Fitting a nanobody to ribosomal protein L7Ae

A glycine sits exposed on a helix of ribosomal protein L7Ae from Acidaminococcaceae. With no side chain, it leaves a bare patch of backbone among alanines, a leucine and several lysines. That surface is the target for a 116-residue nanobody. Every structure and binding outcome here is computed, with nothing measured in a lab.

Target sequence: MSEKDVAGALGLAQKAGKISSGDLGVKDALSGGKAKLLVIAADASPNTVKELKFLAEKASVPVISCMKRTELGLCIGKAPRAAVAVMDNGFAGLIMKKWNM

Starting nanobody: QVQLQESGGGLVQAGGSLRLSCAASGNISSSYTVGWYRQAPGKEREFVAGIADDFAAYADSVKGRFTISRDNAKNTVYLQMNSLKPEDTAVYYCAAQDYGTFTEYWGQGTQVTVSS

Modelled complex:
Amino acid sequence: MSEKDVAGALGLAQKAGKISSGDLGVKDALSGGKAKLLVIAADASPNTVKELKFLAEKASVPVISCMKRTELGLCIGKAPRAAVAVMDNGFAGLIMKKWNM
Amino acid sequence: QVQLQESGGGLVQAGGSLRLSCAASGNISSSYTVGWYRQAPGKEREFVAGIADDFAAYADSVKGRFTISRDNAKNTVYLQMNSLKPEDTAVYYCAAQDYGTFTEYWGQGTQVTVSS
Repeated sequence: MSEKDVAGALGLAQKAGKISSGDLGVKDALSGGKAKLLVIAADASPNTVKELKFLAEKASVPVISCMKRTELGLCIGKAPRAAVAVMDNGFAGLIMKKWNM
Repeated sequence: QVQLQESGGGLVQAGGSLRLSCAASGNISSSYTVGWYRQAPGKEREFVAGIADDFAAYADSVKGRFTISRDNAKNTVYLQMNSLKPEDTAVYYCAAQDYGTFTEYWGQGTQVTVSS
């Protein structure tokens, strides 16, 4: 139940093509019903957090806060990311299990 | 420091089976994920299957035919490949990602050739 365990699961999900990241990508995944879990960086701006949590709530998508923006980007091989959307129930379940442990 | 060694590749007729092994040496933390990737001639390397803890994920092209598993006592990850097709022909690579240190380790690869 560490941030590195969540990072590992996110990295694998990215390799499997099950991650959407970036502002438009995450918002599209939430509004389009494809997002199964939203991960928001712990250092994301308050306005970003408020907006994304609102969208996730409307979509009935669980939210966790994990890692800094730089670490969140790094674990999926990208530049810093305020948030990523997990688009697969299996990975979402794995990530939530590791986070709650 | 982790070193990975693949084995189990070879020549097999279509419809046949192979089991690949990826033996890891060195200290593996709980943050490691292990995956199999393949690269056919003239194509980019692609994800085949991966395992994190007890959760396994598969590329759509291999679902139902390939099974990834892990034996933690032996520090070994397996890829059971059934119902092989000529399009499965590739060099198969094992890779481990340690997201605690953000490092990635790759094996040298093993050739799998499926004849029609």

Numbering runs sequentially along each chain, without an antibody scheme. The glycine is the target's Gly8, and the binder's Thr33 and Tyr99 rest against it. The binder's framework residues Tyr37 and Phe47 meet target Lys15, while its CDR2 loop reaches a second helix around target Phe91. Each candidate mutates the current lead, initially this starting nanobody, and is compared with it.

The first candidate puts leucine in place of Phe55, a CDR2 residue lying against the target's Gly90, Phe91 and Leu94. Our calculations indicate that this is about neutral for complex formation, so the lead stays. Leucine reaches the same residues, suggesting that this greasy patch accepts a nonaromatic side chain. Elsewhere, binder Thr33 gains a hydrogen bond to the backbone of target Gly8, and binder Glu104 loses its salt bridge to target Lys15.

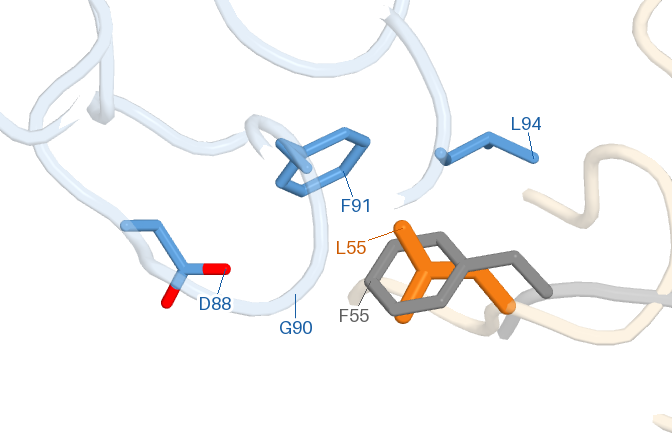
Leucine in place of Phe55, with the old side chain gray, the new one orange and the target's Asp88, Gly90, Phe91 and Leu94 blue. Throughout, dashed lines are the polar contacts of just the one model drawn; a bond that most other predictions lack is treated as absent in the text.

Next come valine in place of Thr33, the CDR1 residue over target Gly8, and tyrosine in place of Phe55. Predicted affinity increases, and this becomes the current lead. Valine trades a hydroxyl for a methyl and adds contact with target Leu12. Tyrosine keeps the ring's contacts and hydrogen bonds to target Asp88, though the Glu104 salt bridge is lost. Both additions suit their surroundings, and either could account for the gain.

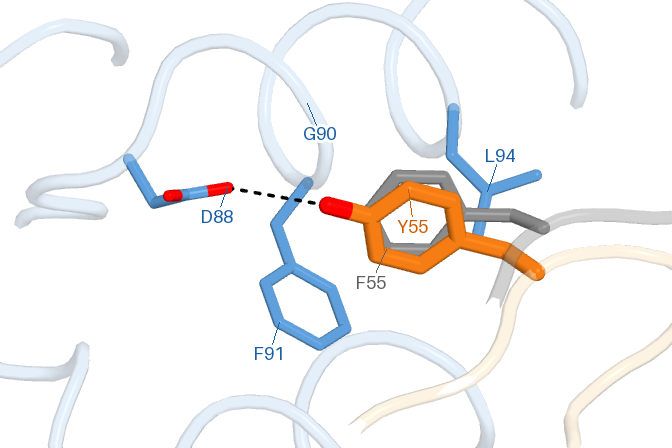
Tyrosine in place of Phe55, beside the target's Asp88, Gly90, Phe91 and Leu94.

Alanine then goes in place of Glu104, a CDR3 residue with no stable target contact in this lead. Binding-wise, the variant is predicted to be severely impaired, and it is dropped. The model can no longer place the binder with confidence. The contacts do not explain why.

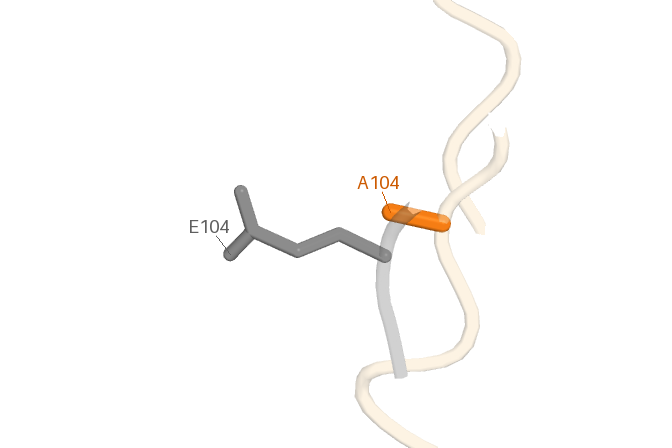
Alanine in place of Glu104, with no target residue near enough to draw.

Another candidate has alanine in place of Ser31, which leans on target Lys4 from CDR1. With this mutation, the modelled complex holds about as well as before, and the lead is unchanged. Alanine only grazes the lysine, while binder Asp53 and Phe102 pick up contacts with target Lys98 and Glu71, respectively. The serine hydroxyl seems dispensable.

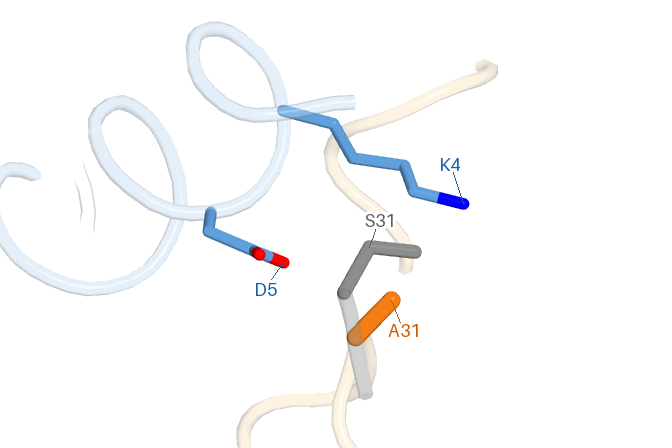
Alanine in place of Ser31, near the target's Lys4 and Asp5.

Now lysine goes in place of Tyr55, whose ring covers target Gly90, Phe91 and Leu94 and whose hydroxyl reaches Asp88. Our calculations indicate that this strongly disfavors complex formation. No reliable binding pose emerges. Lysine might in principle pair with the aspartate, but a flexible, charged chain is probably a poor cover for a patch that accepts phenylalanine, leucine and tyrosine.

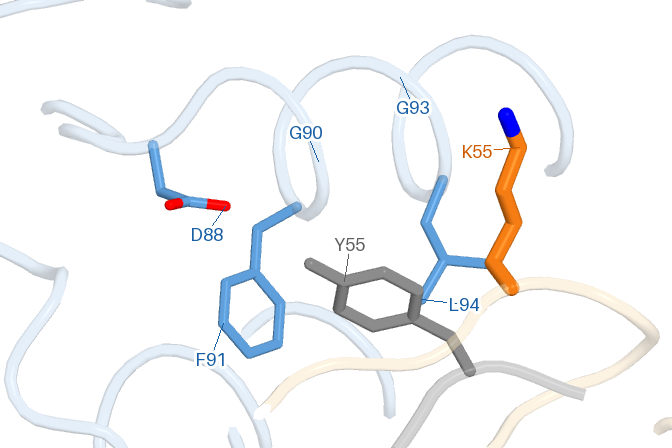
Lysine in place of Tyr55, with the target's Asp88, Gly90, Phe91, Gly93 and Leu94.

A CDR3 candidate combines phenylalanine in place of Tyr99, glutamate in place of Gly100 and alanine in place of Phe102. In the lead, Tyr99 spans target Ala7, Gly8, Gly11 and Cys75, Gly100 brushes Lys4, and Phe102 sits against Leu74 and Cys75. Predicted affinity decreases, so the lead stands. Glu100 forms a salt bridge with target Lys4 and Glu104 regains its own, but Phe99 loses Gly11 and Ala102 loses Cys75. Lost packing may outweigh the new charge pairs, though the mutations cannot be separated.

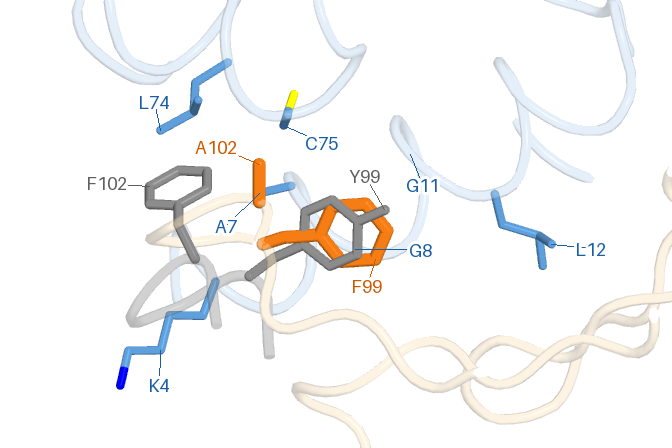
Phenylalanine in place of Tyr99 and alanine in place of Phe102, with the target's Lys4, Ala7, Gly8, Gly11, Leu12, Leu74 and Cys75.

The next candidate has tyrosine in place of Ala52, glycine in place of Tyr55 and valine in place of Phe102. Ala52, in CDR2, only skims target Leu12 and Leu94, while the two rings cover the Phe91 and Leu74 patches. For binding, the prediction is much worse, with no dependable pose. Removing two contacting rings is a plausible cause, and Tyr52 may also crowd the interface.

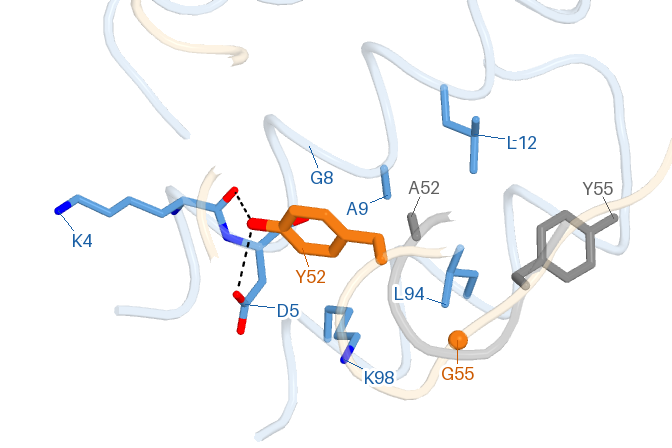
Tyrosine in place of Ala52 and glycine in place of Tyr55, with the target's Lys4, Asp5, Gly8, Ala9, Leu12, Leu94 and Lys98.

Glycine in place of Ala57 removes a CDR2 methyl group that meets target Leu12 and Phe91. Owing to this mutation, the modelled complex weakens, and alanine stays. Glycine hardly reaches either residue. The methyl probably fills a small hydrophobic gap between the two helices, and glycine may also loosen the backbone.

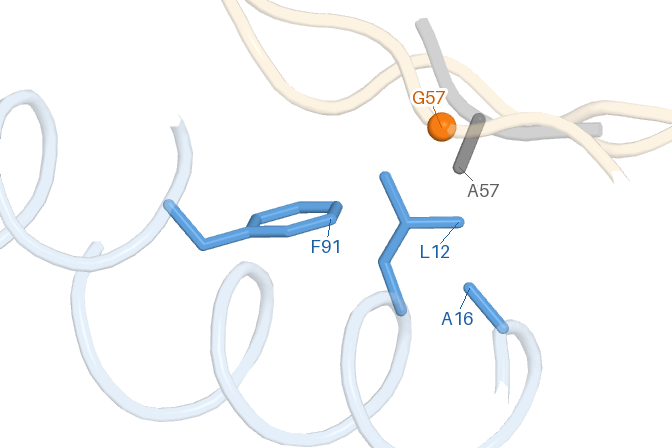
Glycine in place of Ala57, near the target's Leu12, Ala16 and Phe91.

Then come threonine in place of Ser29, leucine in place of Ala52 and alanine in place of Glu104. Of the old residues, only Ala52 touches the target, lightly, at Leu12 and Leu94. Our calculations indicate that the combination favors complex formation, making it the current lead. Leu52 reaches target Gly8, Ala9 and Lys98, and binder Tyr55 moves its hydrogen bond from Asp88 to the backbone of Phe91. Thr29 and Ala104 make no lasting contact, so leucine is the likeliest contributor. Ala104, so costly alone, is tolerated in this company.

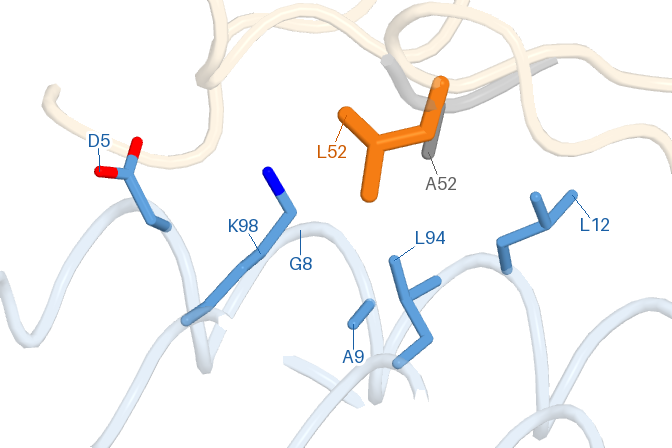
Leucine in place of Ala52, with the target's Asp5, Gly8, Ala9, Leu12, Leu94 and Lys98.

Asparagine in place of Ser31 arrives with tryptophan in place of Gly50. The serine contacts target Lys4, and the CDR2 glycine just reaches Leu12. Predicted affinity falls sharply, and the lead is kept. The binder finds no convincing pose. The largest side chain may simply not fit where there was none, although asparagine could share the blame.

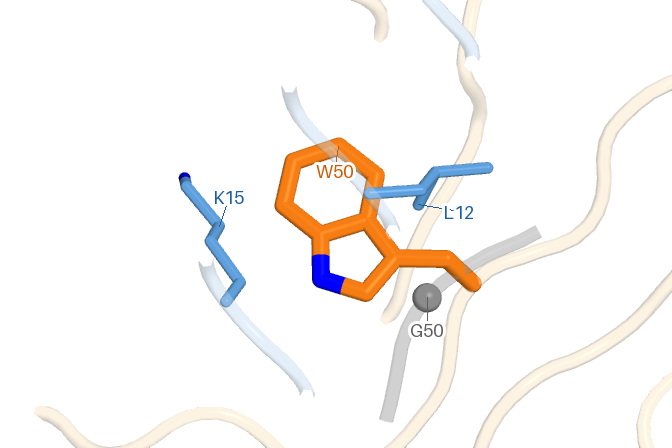
Tryptophan in place of Gly50, beside the target's Leu12 and Lys15.

Proline then goes in place of Phe102, the ring against target Leu74 and Cys75. In binding terms, this variant is predicted to be badly impaired, and it is set aside. Proline keeps only Leu74, and binder Tyr37 loses a hydrogen bond that it makes to target Lys15 in the lead. Proline likely covers too little of the patch, and its constrained backbone may distort CDR3.

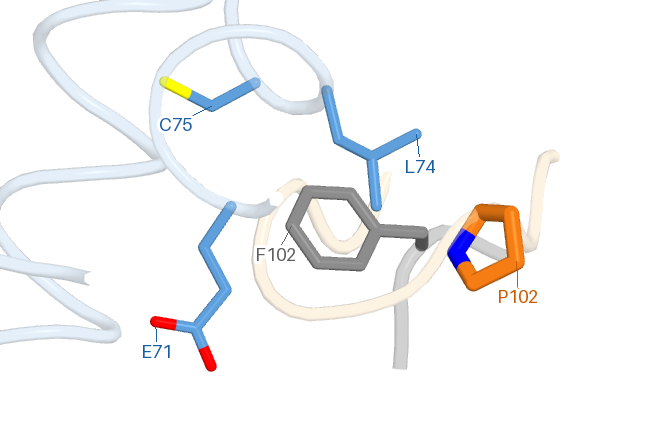
Proline in place of Phe102, with the target's Glu71, Leu74 and Cys75.

Another candidate joins proline in place of Ser31, histidine in place of Tyr58 and phenylalanine in place of Tyr99. These positions touch, respectively, target Lys4, Ala16 (faintly) and the stretch around Gly8. With these mutations, the predicted complex stays about as strong, and none is carried forward. Pro31 still meets Lys4, His58 makes no firm contact, and Phe99 trades Ala7 for Lys15. Binder Asp98 gains a salt bridge to target Lys4 and Tyr55 regains Asp88, while Tyr37 loses Lys15 and Phe102 loses Cys75. The gains and losses may cancel, and the Tyr99 hydroxyl appears optional here.

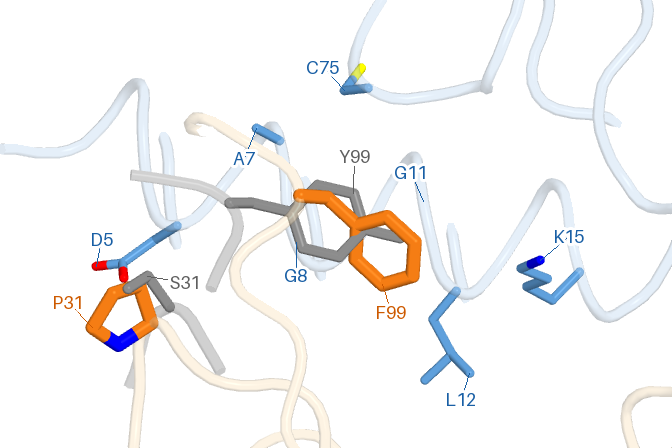
Phenylalanine in place of Tyr99 and proline in place of Ser31, with the target's Asp5, Ala7, Gly8, Gly11, Leu12, Lys15 and Cys75.

Next is tryptophan in place of Tyr32, a CDR1 residue with no persistent target contact. Our calculations indicate that it favors complex formation, and it joins the current lead. Tryptophan makes no lasting contact either, and the only addition is binder Phe102 reaching target Glu71. The larger ring might brace the loops, but the contacts do not establish a reason.

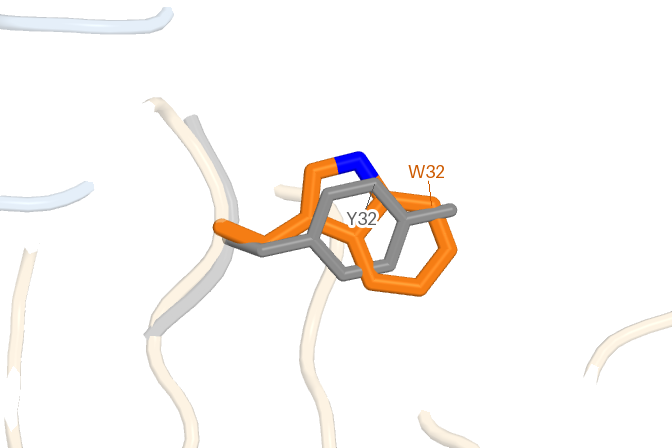
Tryptophan in place of Tyr32, with no target residue within drawing range.

Asparagine now goes in place of both Ser31, beside target Lys4, and Tyr99, across Ala7, Gly8, Gly11 and Cys75. Relative to the lead, predicted affinity drops steeply. Asn31 only brushes target Asp5, and Asn99 touches just Lys4 and Gly8. Binder Tyr37 and Gln97 both lose hydrogen bonds to target Lys15. A short polar amide probably cannot replace a ring lying on this flat surface, though Asn31 is not tested alone.

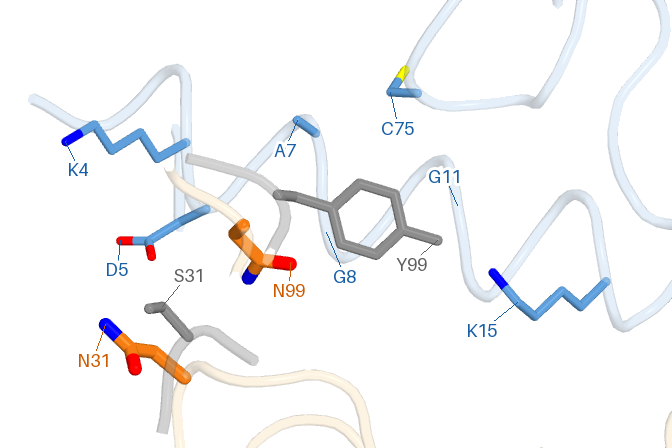
Asparagine in place of both Tyr99 and Ser31, with the target's Lys4, Asp5, Ala7, Gly8, Gly11, Lys15 and Cys75.

Alanine in place of Leu52 shortens the side chain that rests on target Gly8 and Ala9. Binding-wise, the variant is predicted to be far poorer, so leucine stays. Alanine is back to skimming Leu12 and Leu94, and Tyr55 swaps its bond to the Phe91 backbone for one to Asp88. This single reversal shows that the lead depends on Leu52, probably because it fills the space above two very small target residues.

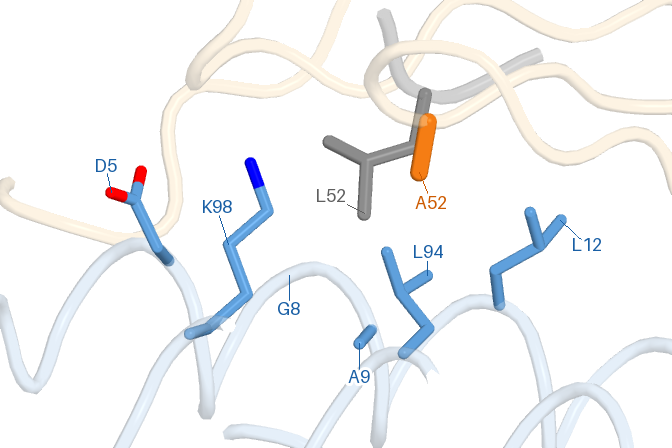
Alanine in place of Leu52, with the target's Asp5, Gly8, Ala9, Leu12, Leu94 and Lys98.

Valine in place of Ala57, between target Leu12 and Phe91, is paired with arginine in place of Tyr99, the ring over Gly8. Owing to these mutations, the modelled complex weakens greatly, and the lead stands. The binder shifts, and Val57 keeps only Phe91. Arg99 leaves the ring's old patch for target Lys4 and Asp5, forming a salt bridge with Asp5 but approaching the like-charged Lys98. The hydrogen bonds from binder Tyr37 and Tyr55 disappear. Either the lost ring or valine's extra bulk could drive the shift.

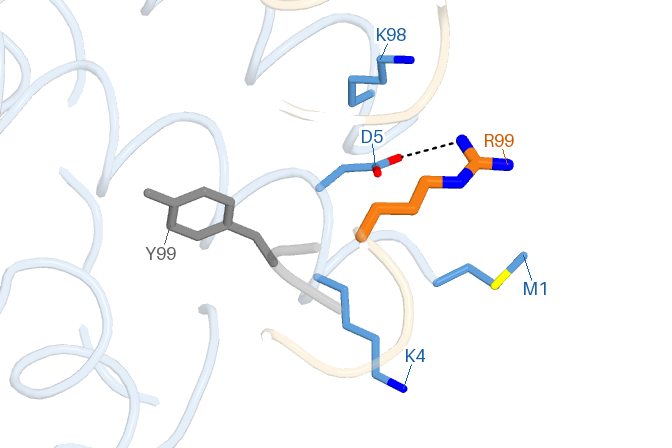
Arginine in place of Tyr99, with the old binder overlaid on the new pose, near the target's Met1, Lys4, Asp5 and Lys98.

The best design overall is the lead that acquired Trp32, which also carries Thr29, Val33, Leu52, Tyr55 and Ala104. It is predicted to bind far better than the starting nanobody, and its interface is modelled with confidence.

Final nanobody: QVQLQESGGGLVQAGGSLRLSCAASGNITSSWVVGWYRQAPGKEREFVAGILDDYAAYADSVKGRFTISRDNAKNTVYLQMNSLKPEDTAVYYCAAQDYGTFTAYWGQGTQVTVSS

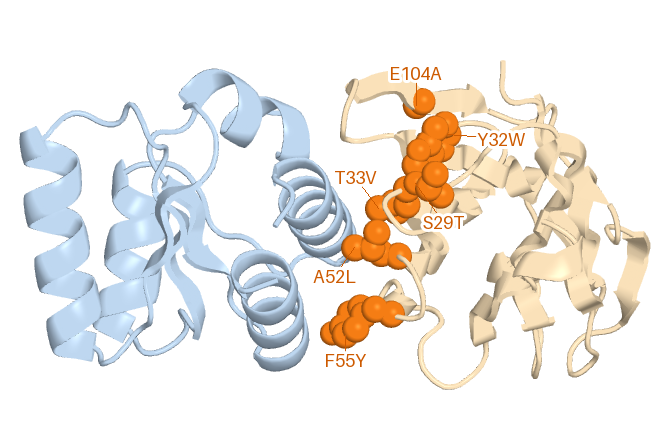
The final complex, with the target pale blue, the binder pale orange and the side chains that differ from the start as orange spheres.

For this target, the predictions favor close hydrophobic cover of the helix around Gly8. On the binder, that means leucine at 52 over target Gly8 and Ala9, an aromatic ring at 99, and Val33 and Phe47 against target Leu12. Position 55 needs a sizeable hydrophobic side chain for the Phe91 patch, with tyrosine adding a hydrogen bond. Alanine suits the gap at 57, and phenylalanine at 102 covers target Leu74 and Cys75. Binder Tyr37 and Gln97 supply hydrogen bonds to target Lys15, while position 31 allows some variety. Tryptophan is favored at 32 despite lying outside the interface, so residues without contacts deserve care too.

The predictions disfavor lysine at 55, proline at 102 and shrinking the side chains at 52 or 57. Candidates with a bulky residue at 50 or a nonaromatic polar one at 99 also fare badly, though always alongside another mutation. Above all, avoid trading packing for charge pairs, since new salt bridges to target Lys4 or Asp5 never come with a predicted improvement.